# Varying a minibinder against a bacterial four helix bundle protein

The target is a bacterial four helix bundle protein: MPFDFEDFPVYKDAIKFIQEVDSFLESVTQKGNVRIIDQLQRASTSIALNIAEGAGRFHKSDKKNFYVMARGSVYECVACLQIFVAKKLISAEKYEIFYRALNNLAKQLSAMIR

The starting binder is: GKKLEKELEKLSTDEMIDLFLDAVEVMKKKPGLDEKVDKAFSEFAKSLGAAFSADKKTQVKFLSEFIDFVESV

In silico complex, binder last:
């Protein structure tokens, strides 16, 4: 039987975002960009991990803390992608697609924090 | 402030980006991060790309303001 959080729409969306980021990063030149690539990968993974951790907590206040951390990781992904924009490593079209996905994740997490 | 901005003016854009990432790691390790801090960070994140695509003066001002924010947390 699957864990309850596996069926959360926000968790499924986070996993999809991670997969799309990983696919995109295959096209990015590593030399000179290793740090920002690693930062984005870790931030994107942290979204899903914090959702799963929050789901496993018994107390509502503990759950909320993890969902706040997941949303913080969403914002960190935005910052990383903005750096990709500034370094001209991502097209405006691709950035907008990722930005919309991250905004939807943030909205879902905010509803779970309330 | 003014003193920090003069030091930042000596850095390349890539060095300022590295310093921004260092400051993010400092912020993440602060005790008691809350929703107000996360919301403020989100505003910096949203304007980061425009700031670092602009001239040196704009880059320096943005980074100086972010470092001051992190120190205030």
């Amino acid at each position: 039987m699957p864990f309850d959080f596996e069926d959360f729409p926000v968790y499924k969306d986070a996993i999809k975002f991670i997969q799309e980021v990983d696919s995109f990063l295959e096209s990015v030149t590593q030399k000179g960009n290793v740090r920002i690539i690693d930062q984005l990968q870790r931030a994107s993974t942290s979204i899903a991990l914090n959702i799963a951790e929050g789901a496993g907590r018994f107390h509502k206040s503990d759950k909320k803390n993890f969902y706040v951390m997941a949303r913080g990781s969403v914002y960190e992904c935005v910052a990383c992608l903005q750096i990709f924009v500034a370094k001209k490593l991502i097209s405006a079209e691709k950035y907008e697609i990722f930005y919309r996905a991250l905004n939807n994740l943030a909205k879902q997490l905010s509803a779970m924090i309330r | 402030g003014k003193k920090l901005e003069k030091e930042l003016e000596k850095l390349s854009t890539d060095e300022m980006i590295d310093l921004f990432l260092d400051a993010v790691e400092v912020m993440k390790k602060k005790p008691g991060l809350d929703e107000k801090v996360d919301k403020a960070f989100s505003e910096f994140a949203k304007s980061l790309g425009a700031a670092f695509s602009a001239d040196k003066k704009t880059q320096v001002k943005f980074l100086s303001e972010f470092i001051d924010f992190v120190e205030s947390v």

Every structure and binding outcome here is computed, and none has been measured.

## Trial 1

Does Asp14→Tyr + Asp22→Pro + Lys28→His + Glu35→Tyr in the binder favour or disfavour binding?

It is predicted to disfavour binding strongly, so the starting binder remains the parent sequence. The original residues form salt bridges with target Lys87, Arg35, Glu76 and Arg71, respectively. The variant cannot be placed reliably on the target. Losing those charges while putting proline into helix 2 is a plausible cause.

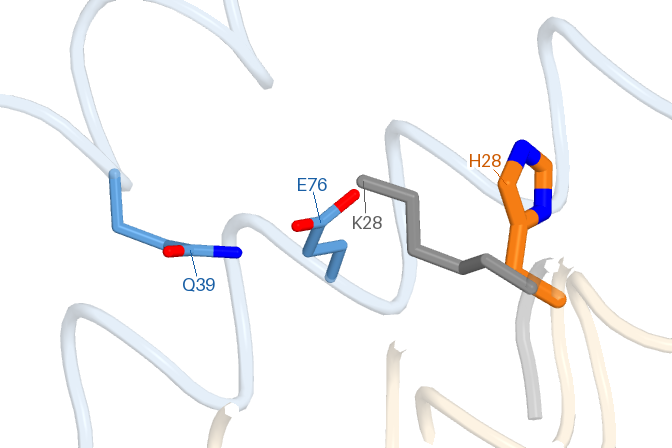
Lys28→His, overlaid on the parent's pose near target Gln39 and Glu76, with the old side chain gray, the new one orange and target residues blue. Throughout, dashed lines are the polar contacts of just the one model drawn; the text goes by what most predictions agree on, which may be fewer bonds.

## Trial 2

Is Leu48→Ala a gain, a loss or neutral for binding?

A predicted gain, and it becomes the parent sequence. In helix 3, leucine rests against target Ala79, Gln82 and Ile83, whereas alanine only grazes the last two. The smaller residue may let the binder settle differently: its Val24 now meets target Glu76, and its Glu25 pairs with target Arg42.

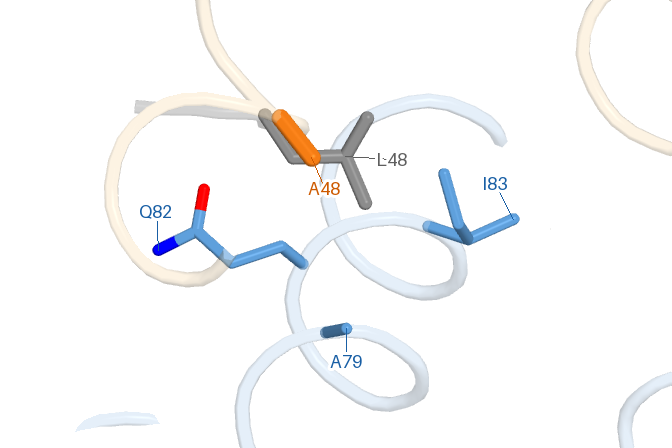
Leu48→Ala beside target Ala79, Gln82 and Ile83.

## Trial 3

Does Ser42→Lys compromise binding?

Yes, predicted binding is compromised. Both side chains reach from helix 3 to target Tyr75, but with lysine, binder Leu21 loses its backbone hydrogen bond to target Gln39. A long, charged residue here may shift how the binder sits.

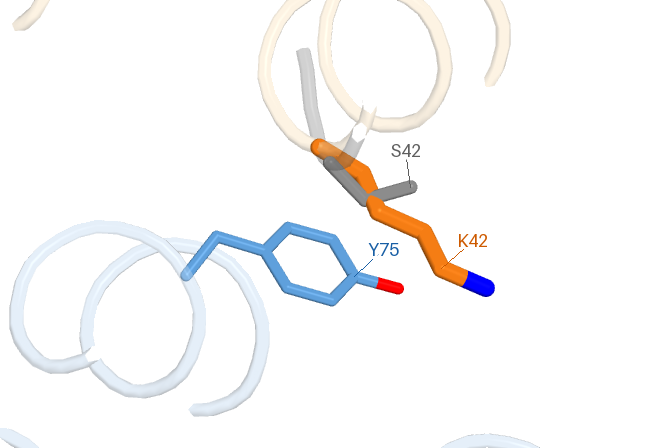
Ser42→Lys beside target Tyr75.

## Trial 4

After Lys6→Glu + Lys28→Arg + Ala45→Asn + Gly49→Ser, does the binder bind more or less avidly?

Less avidly, the prediction suggests. Binder Arg28 keeps the salt bridge to target Glu76 but approaches the target's positive Arg42. Asn45 and Ser49 add bulk to helix 3, and binder Glu35 loses its bridge to target Arg71. Repulsion or crowding could be responsible; position 6 makes no lasting contact.

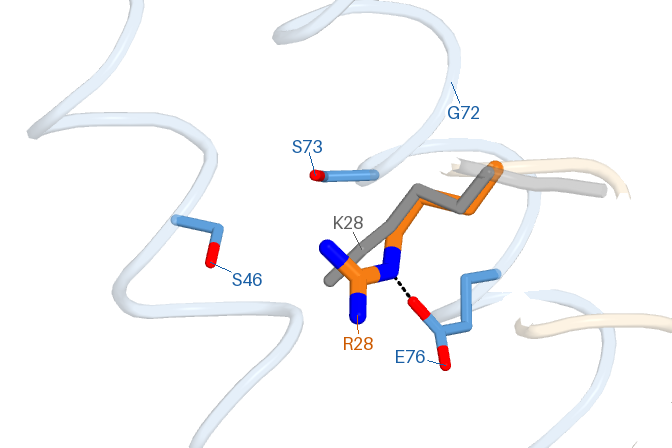
Lys28→Arg near target Gly72, Ser73 and Glu76.

## Trial 5

Is Phe20→Trp + Leu21→Val + Gly49→Gln favourable or unfavourable for binding?

Very unfavourable, as modelled, and no dependable complex emerges. In the parent sequence, Phe20 covers target Ala79 and Ile83, Leu21 lies against target Arg35, Ile36 and Gln39, and Gly49 has a backbone hydrogen bond to target Gln82. Reshaping these positions together probably spoils a close fit.

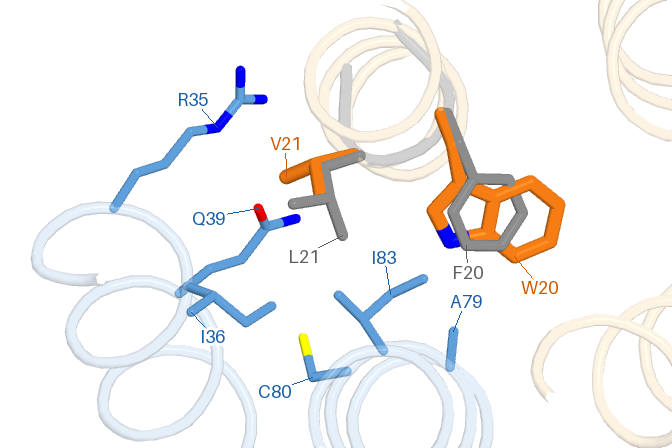
Leu21→Val + Phe20→Trp, overlaid on the parent's pose near target Ile36, Gln39, Ala79 and Ile83.

## Trial 6

Does Leu21→Tyr + Lys28→Asn + Gly49→Leu favour or disfavour binding?

It heavily disfavours predicted binding, leaving the binder's placement uncertain. Neutral asparagine cannot keep the salt bridge to target Glu76, and the larger residues at 21 and 49 may crowd target Ile36 and Gln82. Their separate effects are unknown.

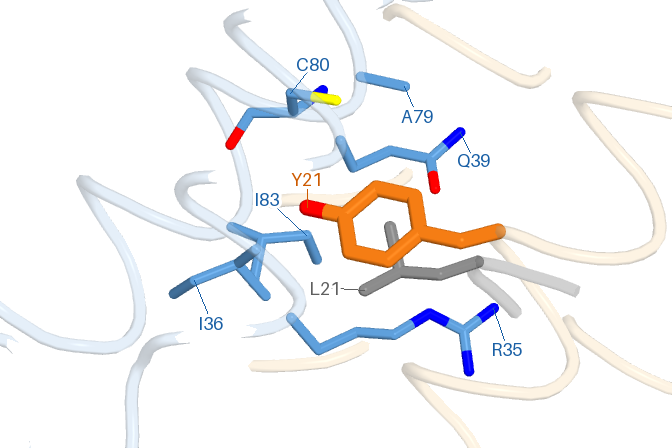
Leu21→Tyr near target Arg35, Ile36, Gln39 and Cys80.

## Trial 7

Is Glu25→Tyr + Glu35→Trp + Asp38→Glu + Phe52→Trp a gain, a loss or neutral?

A large predicted loss. Binder positions 25 and 35 give up salt bridges to target Arg42 and Arg71, and their new rings find little to rest on. Binder Trp52 only brushes target Ile83, which phenylalanine contacts more fully. Binder Glu38 still pairs with Arg71, apparently without making up the difference.

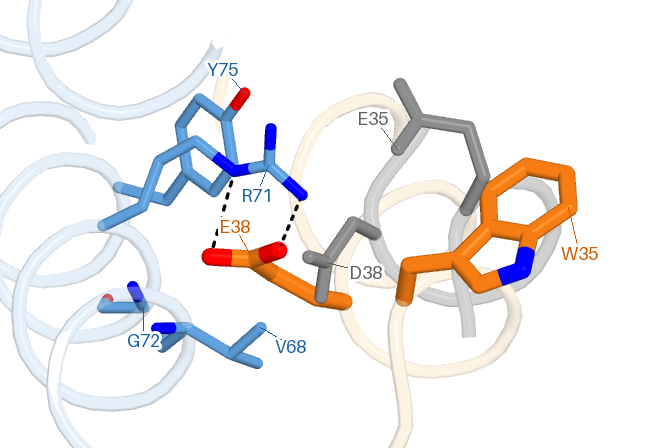
Asp38→Glu + Glu35→Trp near target Val68, Arg71, Gly72 and Tyr75.

## Trial 8

Does Asp14→Ser + Asp38→Thr + Ala48→Thr compromise binding?

It doesn't; it strengthens predicted binding, and all these changes enter the parent sequence. Binder Thr38 trades a salt bridge with target Arg71 for contact with target Gly72, while staying against Tyr75. Binder Thr48 engages target Gln82 and Ile83 more closely than alanine and adds a backbone hydrogen bond to Gln82. Position 14 loses only a faint contact with target Lys87.

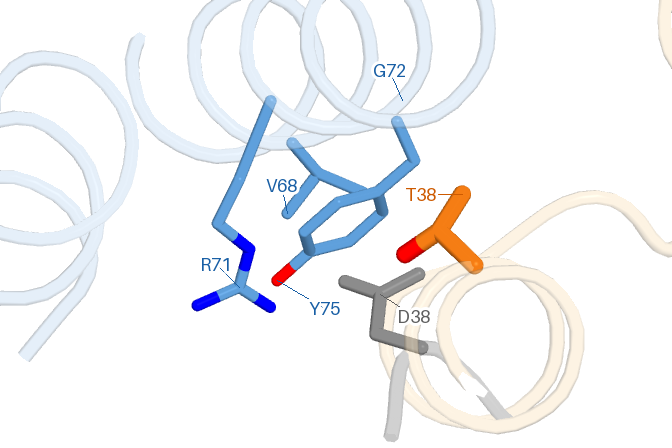
Asp38→Thr near target Val68, Arg71, Gly72 and Tyr75.

## Trial 9

After Thr38→Asp, does the binder hold the target more or less avidly?

Less avidly, by prediction. The salt bridge to target Arg71 returns, but contact with target Gly72 goes, as does that between binder Glu35 and target Val68. This isolated reversal favours threonine in this background, perhaps because its methyl group suits the surface left open by glycine.

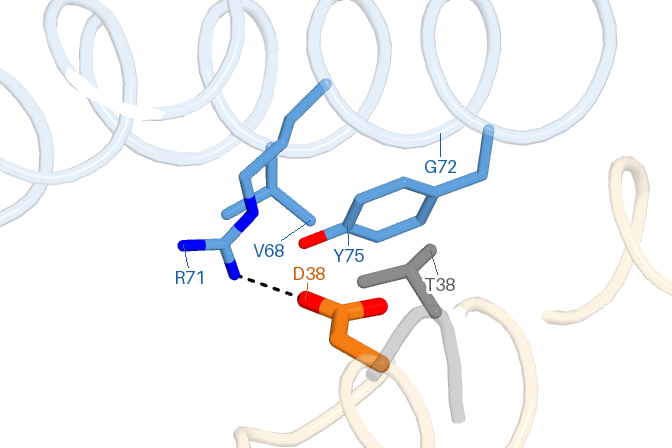
Thr38→Asp near target Val68, Arg71, Gly72 and Tyr75.

## Trial 10

Is Lys28→Ala + Gly32→Tyr + Thr38→Asp + Thr48→Ala favourable or unfavourable?

Favourable for computed binding, and this becomes the parent sequence. Binder Ala28 lies against target Gly72 and Glu76, giving up lysine's salt bridge but also its likely repulsion from target Arg42. In the binder's loop, Tyr32 reaches target Val68, where glycine has no stable contact.

Binder Asp38 regains target Arg71 and hydrogen-bonds to target Tyr75, while Ala48 loosens its contact with target Gln82 and Ile83. Since Thr38→Asp alone is unfavourable, the benefit probably involves the other changes, though none is isolated.

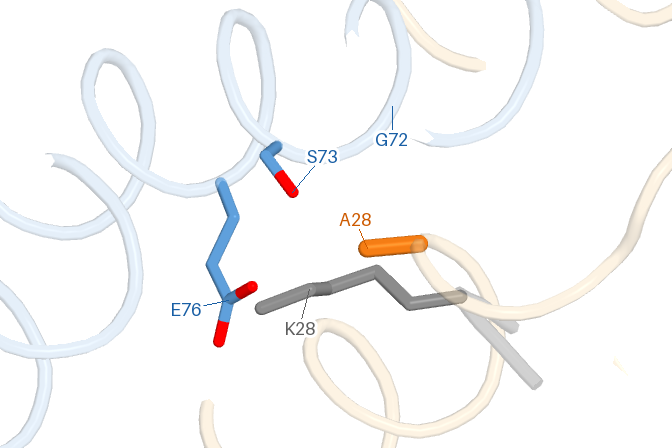
Lys28→Ala near target Gly72, Ser73 and Glu76, with the old binder overlaid on the new pose.

## Trial 11

Does Glu25→Asp + Ala28→Gln + Glu35→Asp + Asp38→His favour or disfavour binding?

It disfavours binding in the prediction. The binder's shorter Asp25 loses the bridge to target Arg42 yet stays near the target's negative Glu76. At target Arg71, binder Asp35 keeps a salt bridge, while His38 makes a hydrogen bond instead. Weaker charge pairing may outweigh the new hydrogen bond from binder Gln28 to the backbone of target Gly72.

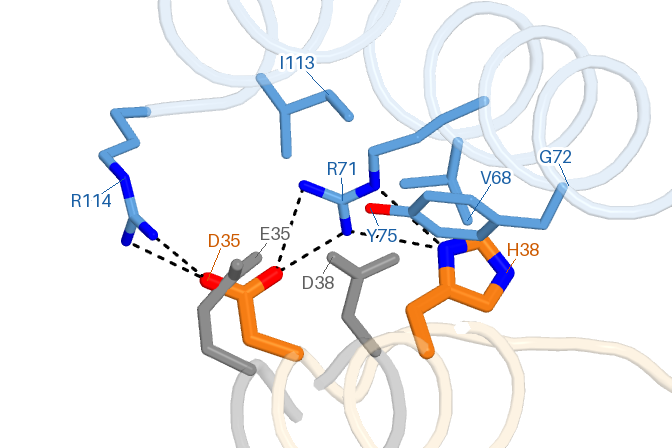
Asp38→His + Glu35→Asp near target Val68, Arg71 and Tyr75.

## Trial 12

Is Ala45→Ser a gain, a loss or neutral?

Neutral, as modelled, so the parent sequence stands. Serine preserves this helix 3 position's contacts with target Tyr75, Val78 and Ala79 and adds a hydrogen bond to the Tyr75 backbone. That bond may merely repay the cost of burying a hydroxyl.

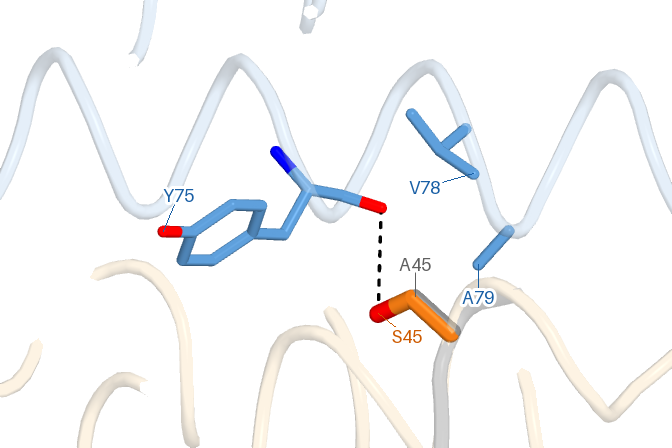
Ala45→Ser beside target Tyr75, Val78 and Ala79.

## Trial 13

Does Leu19→Val compromise binding?

No, predicted binding is intact, though the change is not kept. Neither residue at this helix 2 position engages the target consistently, which probably explains the tolerance.

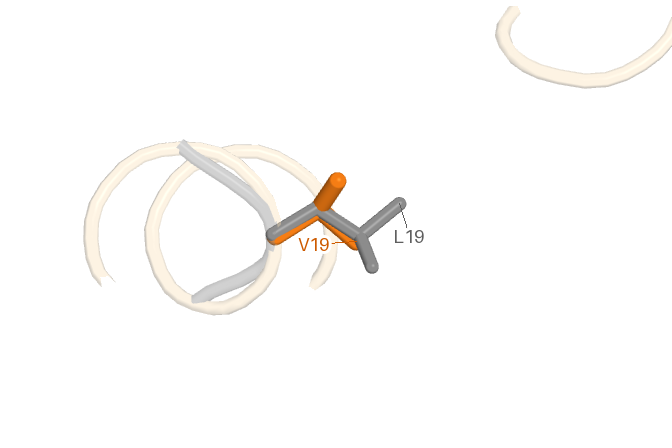
Leu19→Val, with no target residue near enough to draw.

## Trial 14

After Asp38→Ala, is binding more or less avid?

Apparently neither; computed binding looks unchanged, and aspartate stays. Alanine forfeits the salt bridge to target Arg71 and the hydrogen bond to target Tyr75. These bonds seem to add little overall, perhaps because binder Glu35 also pairs with Arg71.

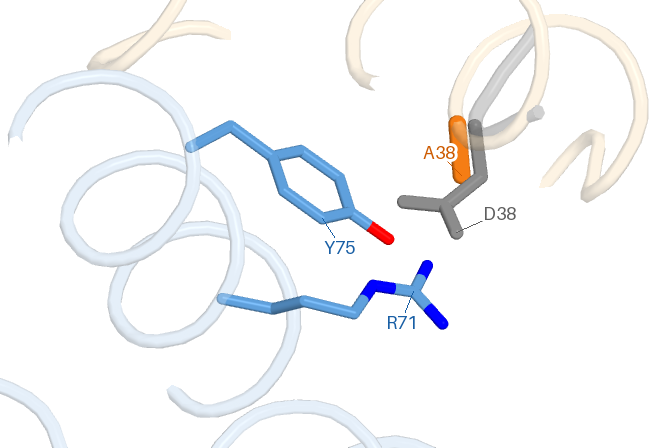
Asp38→Ala beside target Arg71 and Tyr75.

## Trial 15

Is Glu25→Asn + Leu33→Ser + Phe52→Val favourable or unfavourable?

Neither; it is predicted to be neutral and is not carried forward. Binder Asn25 loses the bridge to target Arg42 but replaces a like-charge encounter with target Glu76 with a hydrogen bond, possibly an even trade. Binder Val52 still meets target Ile83, and loop position 33 sheds only marginal contacts.

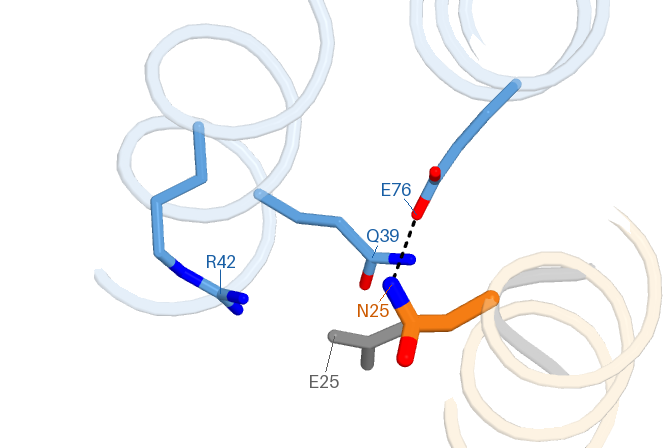
Glu25→Asn near target Gln39, Arg42 and Glu76.

## Trial 16

Does Leu21→Trp + Glu25→Leu + Tyr32→Trp + Ser53→Thr favour or disfavour binding?

It is expected to disfavour binding greatly, and no reliable arrangement is found. Binder Leu21 fits against target Ile36 and Cys80, where tryptophan may be too large, and Leu25 cannot pair with target Arg42. The changes near target Val68 and Ala86, at binder positions 32 and 53, could also contribute.

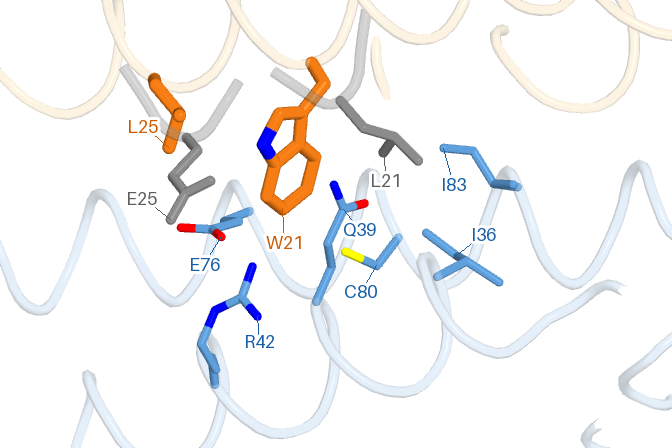
Leu21→Trp + Glu25→Leu near target Ile36, Arg42, Glu76 and Cys80.

## Trial 17

Is Met16→Lys + Val24→Ala + Ala45→Ser + Ala50→Thr a gain, a loss or neutral?

Neutral by prediction, leaving the parent sequence in place. Binder Ala24 has less contact than valine with target Glu76 and Ala79, while Ser45 again bonds to the backbone of target Tyr75. Positions 16 and 50 have little or no contact either way.

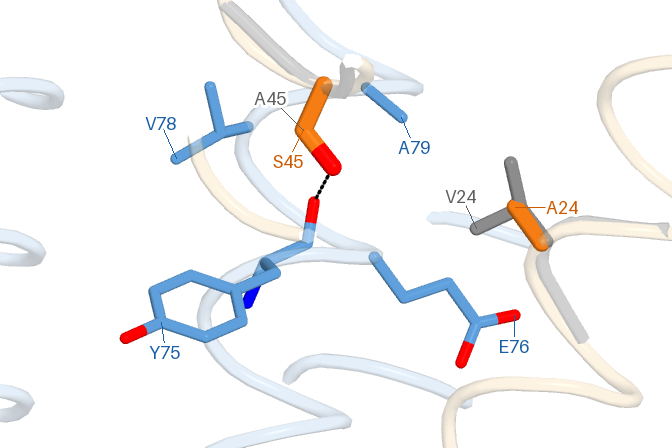
Ala45→Ser + Val24→Ala near target Tyr75, Glu76, Val78 and Ala79.

## Trial 18

Does Pro31→Gln + Lys46→Tyr + Ala50→Asn compromise binding?

No, modelled binding holds steady, and the parent sequence is retained. Binder Gln31 adds contact with target Met69, and binder Tyr46 with target Val78, while position 50 still only skims target Gln82. The contacts do not explain why these additions bring no gain.

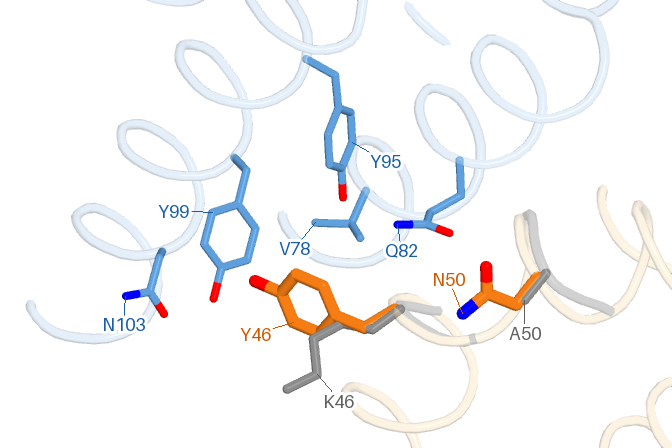
Lys46→Tyr + Ala50→Asn near target Val78, Gln82 and Tyr99.

## What this target wants from a binder

The best design comes from trial 10 and is predicted to bind far better than the start. It carries Asp14→Ser + Lys28→Ala + Gly32→Tyr + Leu48→Ala.

Its sequence is: GKKLEKELEKLSTSEMIDLFLDAVEVMAKKPYLDEKVDKAFSEFAKSAGAAFSADKKTQVKFLSEFIDFVESV

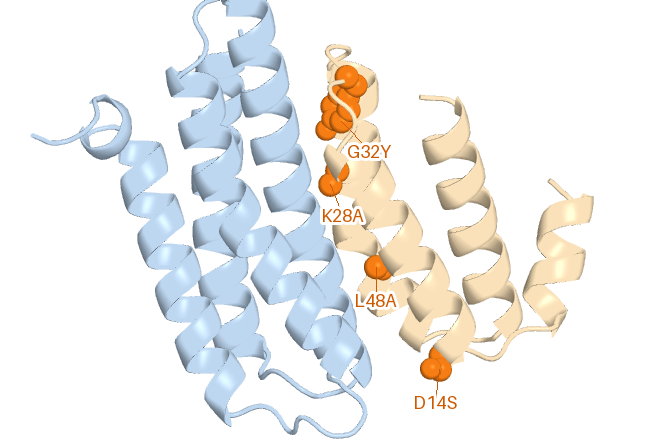
The final complex, with the target pale blue, the binder pale orange and side chains that differ from the start as orange spheres.

The predictions favour a hydrophobic centre. On binder helix 2, Ile17, Phe20 and Leu21 cover target Ile36, Ala79, Cys80 and Ile83. On helix 3, Phe41 and the small Ser42 and Ala45 lie along target Tyr75, with serine also tolerated at 45. Alanine is preferred to leucine at 48. The best design also has a small, uncharged residue at 28 and an aromatic one at 32, although neither is tested alone.

Around this centre, acidic binder residues meet target arginines: Asp18 and Asp22 at Arg35, Glu25 at Arg42, and Glu35 and Asp38 at Arg71. Some of these bridges look dispensable, since variants with Asn25 or Ala38 fare about as well.

The predictions argue against lysine at 42. With less certainty, because the changes come in groups, they also discourage replacing Leu21, enlarging Gly49, putting proline in helix 2 or exchanging several salt bridges for bulky rings.